The target is adenylate kinase.

Target sequence: MNKQQLRLAICGTSRSGKDTFANVLEDKLVEMGFAEADKLAFADPLKQLYKNYFFYKEDKEKPRDAYVTIGNAMREVDEDVWINHLLIAADESWGEGNSILVTDVRYENEAKVLMDKFGFILVKVDADGLIRKQRAESLGESLDLNNSGDAEVGFIKEDLLVINNGEDDLKQMERYAEIAINMAQEVANG

Starting binder sequence: MADLLSPDDRDKLKESLKALLRAALKSNADAAKSRDKKGVKRALSQIGAVFQVAYENGFSIEEIVR

The predicted pose of the binder on its target:
């Protein structure tokens, strides 16, 4: 009746292919007979605050600056505040029978709480800096490898590292997704 | 409109908004920690209300957060 539910999380460097990996992982869960994942993001509650209370639409400040300012102010009150917001959504979705996939882990405290207290398997997706820069350029962007926000990801200790240096290596991603799912199942069975 | 307030009254409003924000941020964090879904939503509404009043009176988000 109910398929086994699993807990996984993803962090990754800019233009590493972490969004593609998230989609592959989501599909692989269903293929392997596990509960469908609900994809959750730490940024969702802050974006909802902005959307629901109209500051963005009447914006004299750029939305990104406001997100950073409000987000940091709340972290000063409680460094785990955004984790706790996410866990409310995760608890509800888990109660509905879903697997949970957190797609945007960025900070070491987020990773440690998810892994150590809640048994999430954390997958880090990365690629060589030159390849990430080439991918950004192909999309009309520039990526400064020294200032891309990737330093925080480097402090995160992962359960599984996925190196995505191939341009379109979906078979390799599927293999890593299967490994991650098996690791998550081992945690769930322990 | 914000231009009807004396400088002293404007400073008093700013300090009131800062205090209300800190209380609402604390309430939000506490509700989230205790998994109080209704409390989280209520505190988010309070945060939004503070920023709406700040906006109407010409204060920046940074001014009220600091």
């Amino acid at each position: 009746m109910n398929k086994q539910q699993l807990r996984l999380a993803i962090c990754g460097t800019s233009r590493s292919g972490k969004d593609t990996f998230a989609n592959v992982l989501e599909d692989k869960l269903v293929e392997m007979g596990f509960a469908e994942a609900d994809k959750l993001a730490f940024a969702d509650p802050l974006k909802q605050l902005y959307k629901n209370y109209f500051f963005y639409k009447e914006d004299k400040e750029k939305p990104r600056d406001a997100y950073v300012t409000i987000g940091n102010a709340m972290r000063e009150v409680d460094e785990d505040v955004w984790i706790n917001h996410l866990l409310i959504a995760a608890d509800e979705s888990w109660g509905e029978g879903n697997s949970i996939l957190v797609t945007d882990v960025r900070y070491e405290n987020e990773a440690k709480v998810l892994m150590d207290k809640f048994g999430f398997i954390l997958v880090k997706v990365d690629a060589d800096g030159l390849i990430r820069k080439q991918r950004a350029e192909s999309l009309g962007e520039s990526l400064d490898l020294n200032n891309s926000g990737d330093a925080e990801v480097g402090f995160i200790k992962e359960d599984l590292l996925v190196i995505n240096n191939g341009e379109d290596d979906l078979k390799q991603m599927e293999r890593y997704a299967e490994i991650a799912i098996n690791m998550a199942q081992e945690v769930a069975n322990g | 409109m914000a231009d009807l307030l004396s400088p002293d009254d404007r400073d008093k409003l700013k300090e009131s908004l800062k205090a209300l924000l800190r209380a609402a941020l604390k309430s939000n964090a506490d509700a989230a920690k205790s998994r109080d879904k209704k409390g989280v939503k209520r505190a988010l509404s309070q945060i939004g209300a503070v920023f709406q009043v700040a906006y109407e009176n010409g204060f920046s988000i940074e001014e009220i957060v600091r």

All structures and outcomes here are computed rather than measured, with each effect judged by comparing how predicted interfaces score.

## Candidate 1: positions 35 and 44

The binder receives two edits, R to K at position 35 and L to M at position 44. R35, in a loop, rests on target L87, while L44, in helix 2, meets target L49. The pair is predicted to be very harmful. No reliable complex emerges, and this candidate alone cannot assign the blame.

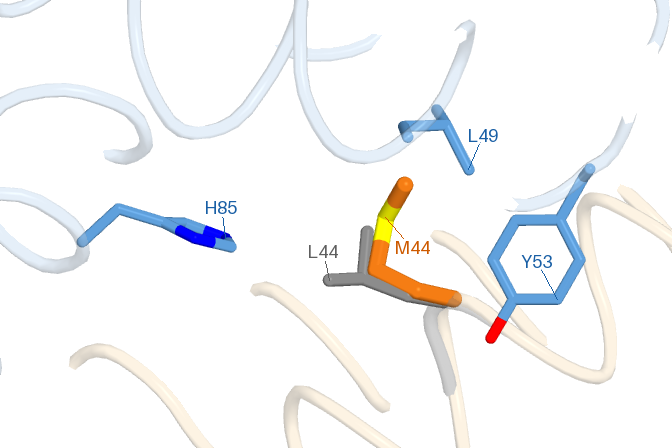
L to M at position 44, overlaid on the baseline pose near target L49, Y53 and H85, with the old side chain gray, the new one orange and target residues blue. Throughout, dashed lines are the polar contacts of just the one model drawn; the text goes by what most predictions agree on, which may be fewer bonds.

## Candidate 2: position 55

The edit is Y to R at position 55, where the helix 2 tyrosine lies against target K60. This candidate badly underperforms the baseline in silico. Its placement is uncertain, but trading an aromatic ring for a positive charge beside a lysine plausibly introduces repulsion.

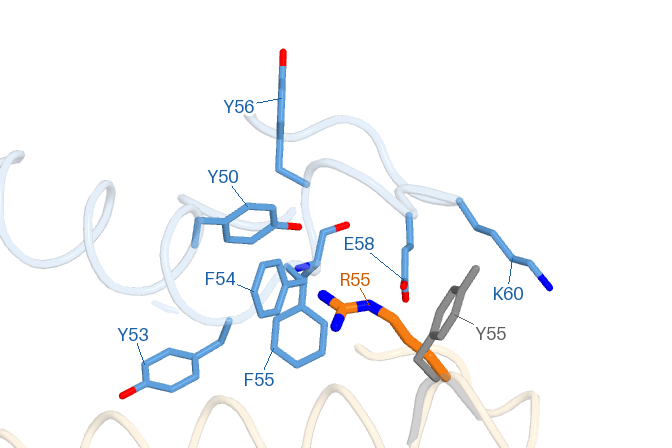
Y to R at position 55, overlaid on the baseline pose near target Y56, E58 and K60.

## Candidate 3: position 28

N to R at position 28 replaces a helix 1 residue that touches target M74 and hydrogen bonds to target H85. By the score, the result is far inferior. No dependable binding mode is predicted, perhaps because a long, charged arginine cannot reproduce the short amide's hydrogen bond.

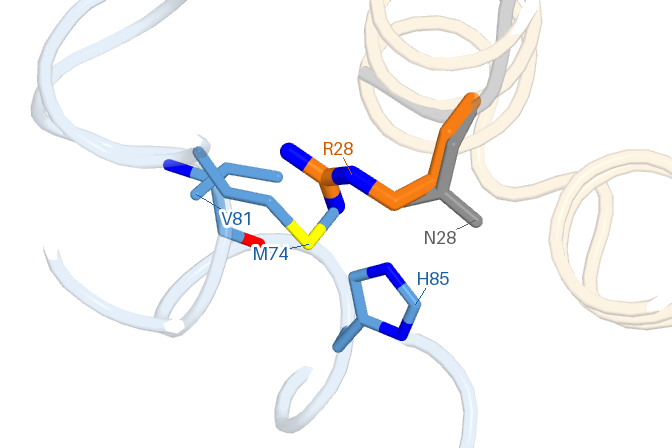
N to R at position 28, overlaid on the baseline pose near target M74, V81 and H85.

## Candidate 4: position 35

R to K at position 35 now comes alone, changing the loop's contact with target L87. It is predicted to be very harmful even without the methionine edit, and the binder cannot be placed with confidence. Since lysine keeps the charge, this baseline may depend on arginine's reach or its broad guanidinium group.

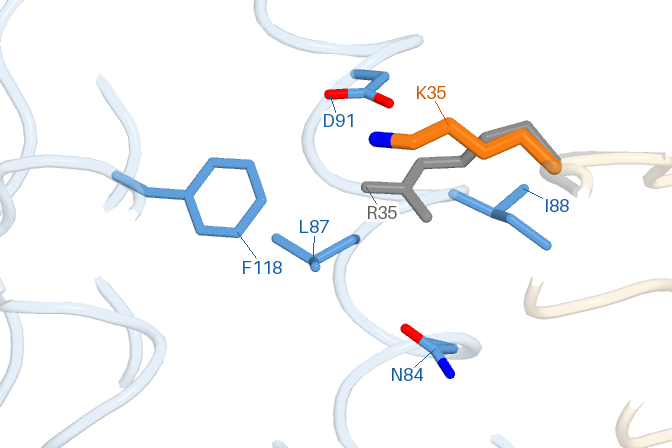
R to K at position 35, overlaid on the baseline pose near target L87, I88 and D91.

## Candidate 5: positions 35 and 51

R to V at position 35 accompanies F to V at position 51, in helix 2. The old side chains contact target L87 and I70, respectively. In silico, the combination underperforms by a wide margin. There is no trustworthy pose to inspect, though shortening both residues probably removes packing at two separate sites.

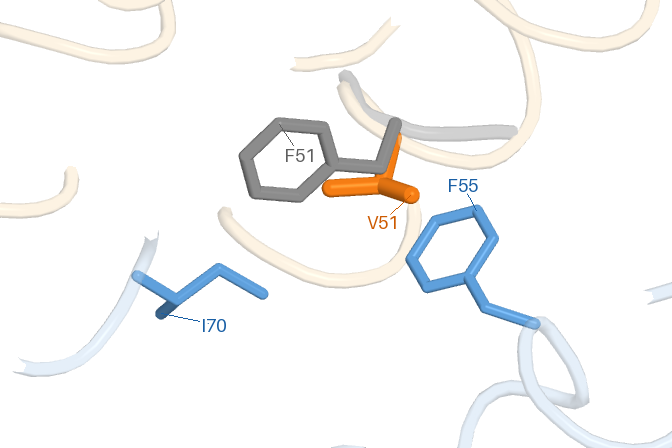
F to V at position 51, overlaid on the baseline pose near target F55 and I70.

## Candidate 6: positions 35 and 40

This candidate combines R to P at position 35 with V to I at position 40. R35 leans on target L87, whereas V40, in helix 2, only grazes target H85 and I88. The pair is far inferior by the score, and its docking is unresolved. Proline may distort the loop as well as remove arginine's contact, but the two edits' effects cannot be separated here.

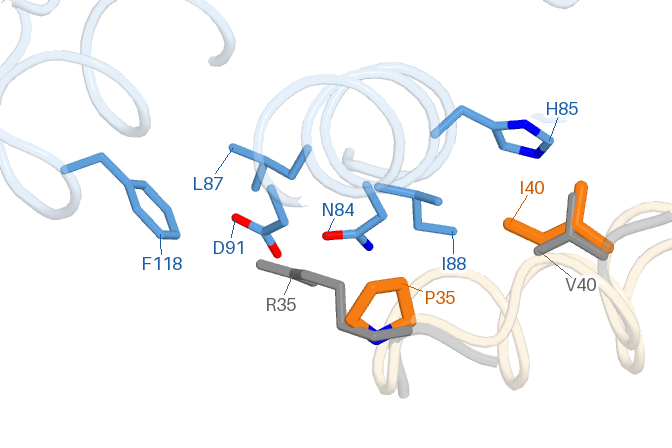
R to P at position 35 and V to I at position 40, overlaid on the baseline pose near target H85, L87 and I88.

## Candidate 7: position 35

R to V at position 35, again at the contact with target L87, is the sole edit. The prediction is that it is very harmful, with no convincing complex. Like lysine, valine seems unable to supply support that this baseline needs from the loop.

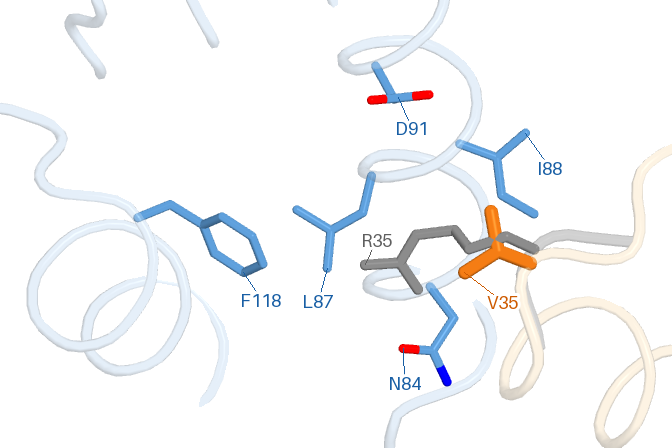
R to V at position 35, with target L87, I88 and D91.

## Candidate 8: position 29

A to E at position 29 alters a helix 1 residue in light contact with target V77, D78 and V81. The candidate underperforms severely in silico. Its geometry is uncertain, but glutamate would likely crowd the valines and bring a negative charge close to the aspartate.

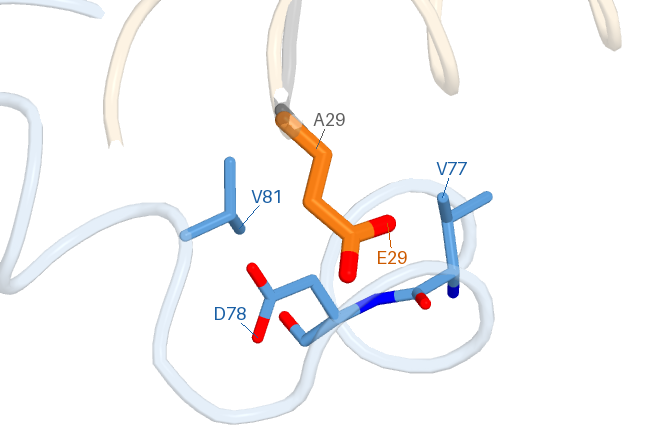
A to E at position 29, overlaid on the baseline pose near target V77, D78 and V81.

## Candidate 9: position 44

L to F at position 44 enlarges the helix 2 side chain that meets target L49. The edit is predicted to be helpful and enters the baseline. F44 keeps that contact and also reaches target P45 and H85. Nearby, binder V40 settles against target H85, and binder I47 against target L49. The ring appears to fill a largely nonpolar space that leucine leaves partly empty, seating the helix more closely.

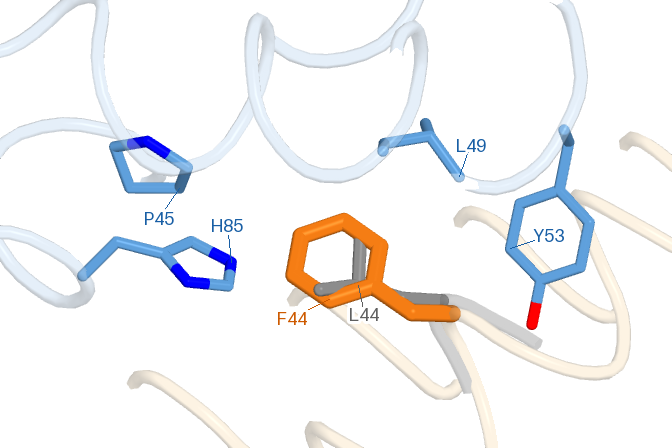
L to F at position 44, with target P45, L49, Y53 and H85.

## Candidate 10: position 32

A to T at position 32 changes a helix 1 alanine that sits against target N84 and H85. The result is far inferior to the new baseline by the score. No reliable arrangement is found, possibly because the helices approach too closely here to admit a branched side chain.

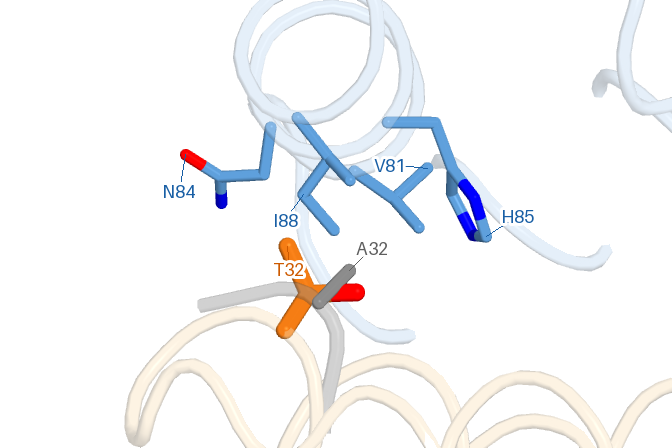
A to T at position 32, overlaid on the baseline pose near target V81, N84, H85 and I88.

## Candidate 11: positions 22 and 40

The edits are R to F at position 22 and V to I at position 40. R22, in helix 1, only brushes target E76, and V40 rests on target H85. This candidate outperforms the baseline in silico, so both edits carry forward. F22 lies on target V77 and I40 retains the histidine contact, although binder I61 loses touch with target F54. Added hydrophobic coverage is a likely reason, but neither edit can be credited individually.

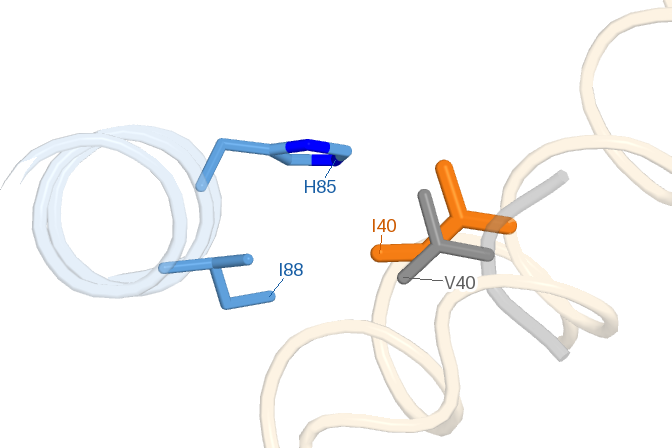
V to I at position 40, with target H85 and I88.

## Candidate 12: position 13

L to D at position 13 affects a helix 1 residue with no persistent target contact. It is predicted to be harmless, and the baseline keeps leucine. Aspartate also stays clear of the target, which probably explains why so large a chemical change matters so little.

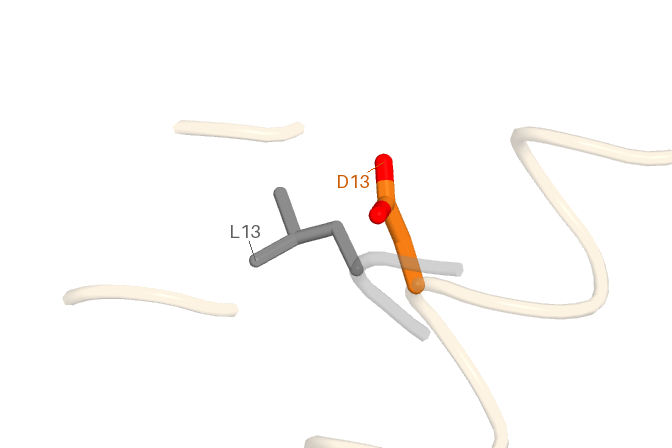
L to D at position 13, with no target residue close enough to draw.

## Candidate 13: position 25

L to M at position 25 changes the helix 1 residue lying on target A73 and M74. Superior by the score, this candidate becomes the baseline. M25 has the same partners, while binder I47 gains a contact with target M74. Flexible, unbranched methionine may let the surrounding side chains fit together better.

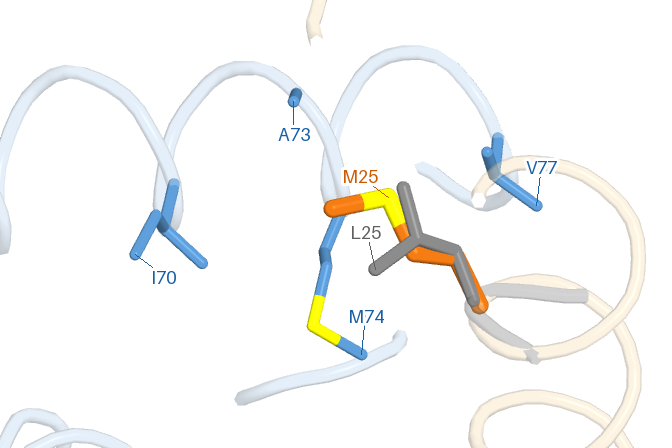
L to M at position 25, with target I70, A73, M74 and V77.

## Candidate 14: positions 25 and 34

M to F at position 25 is paired with S to A at position 34. M25 covers target A73 and M74, while S34, also in helix 1, has no regular target partner. The candidate roughly ties the baseline in silico, and neither edit is kept. F25 extends to target I70 and V77 as well, and A34 remains out of contact. The wider footprint brings no evident gain, suggesting that methionine already fills this patch adequately.

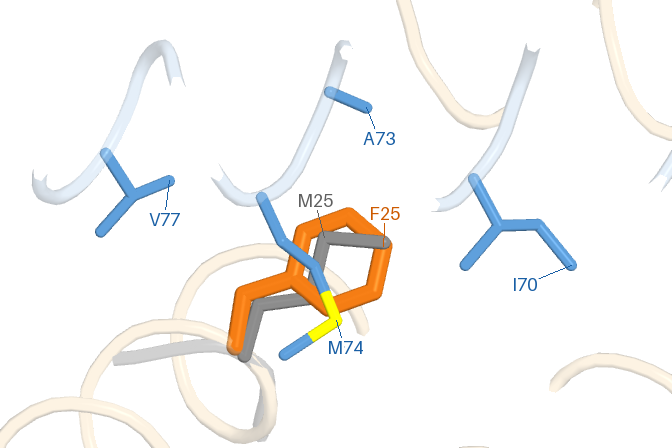
M to F at position 25, with target I70, A73, M74 and V77.

## Candidate 15: position 35

R to I at position 35 replaces an arginine that now touches target L87 and I88 and forms a salt bridge with target D91. The edit is predicted to be harmless, but is not adopted. I35 keeps only the I88 contact, and binder Q52 gains one with target Y56. The contrast with lysine and valine may mean that the improved interface depends less on this loop, though side chain and baseline both differ between those comparisons.

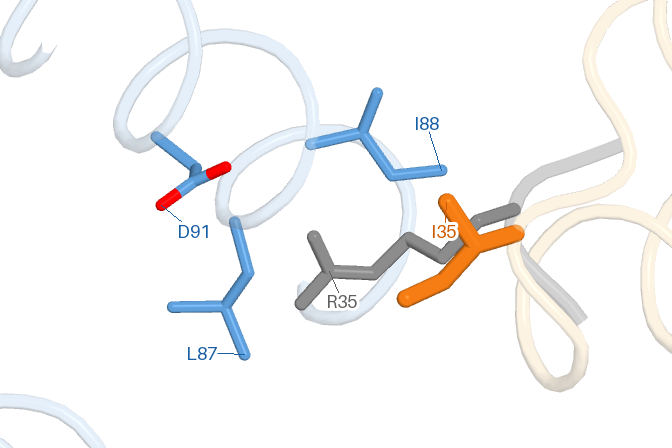
R to I at position 35, with target L87, I88 and D91.

## Candidate 16: positions 28 and 51

N to W at position 28 comes with F to M at position 51. N28 touches target M74 and hydrogen bonds to target H85, while F51 meets target F54 and I70. The pair is inferior by the score, and the baseline stands.

W28 spreads across target P45, L49, M74, V81, W82 and H85 but lacks the hydrogen bond. Binder F44 exchanges target P45 and H85 for Q48 and N52, suggesting that the two rings compete for space. M51 loses target I70 and binder K37 loses target I88, while binder I61 regains target F54. Either edit could account for the decline.

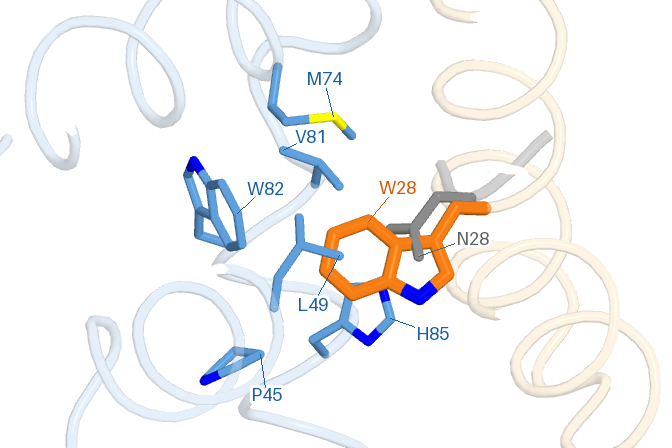
N to W at position 28, with target P45, L49, M74, V81, W82 and H85.

## What the predictions favor

The best design overall is candidate 13, far superior to the start by the score. It carries R to F at position 22, L to M at position 25, V to I at position 40 and L to F at position 44.

Final binder sequence: MADLLSPDDRDKLKESLKALLFAAMKSNADAAKSRDKKGIKRAFSQIGAVFQVAYENGFSIEEIVR

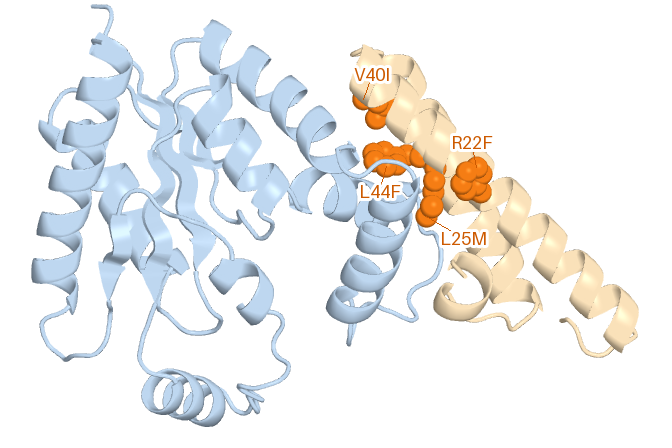
The whole final complex, with the target pale blue, the binder pale orange and side chains that differ from the start as orange spheres.

The predictions favor well-fitted hydrophobic side chains at the center of the interface: phenylalanine at position 44 against target P45, L49, Y53 and H85, and methionine at 25 against target A73 and M74. Binder I47 spans target L49 and M74, and binder F22 and I40 are supported as a pair.

Around these, the favored binder keeps a compact hydrogen-bonding asparagine at 28, alanines at 29 and 32, and aromatic rings at 51 and 55, though 51 is never edited alone. Binder K33, R35 and K37 form modelled salt bridges with target D78, D91 and E92, respectively. Arginine is the safest choice at 35, although the final design tolerates isoleucine.

The predictions disfavor arginine at 28 or 55, glutamate at 29 and threonine at 32. Extra bulk appears useful where it fills a gap without displacing a neighbor or sacrificing a hydrogen bond.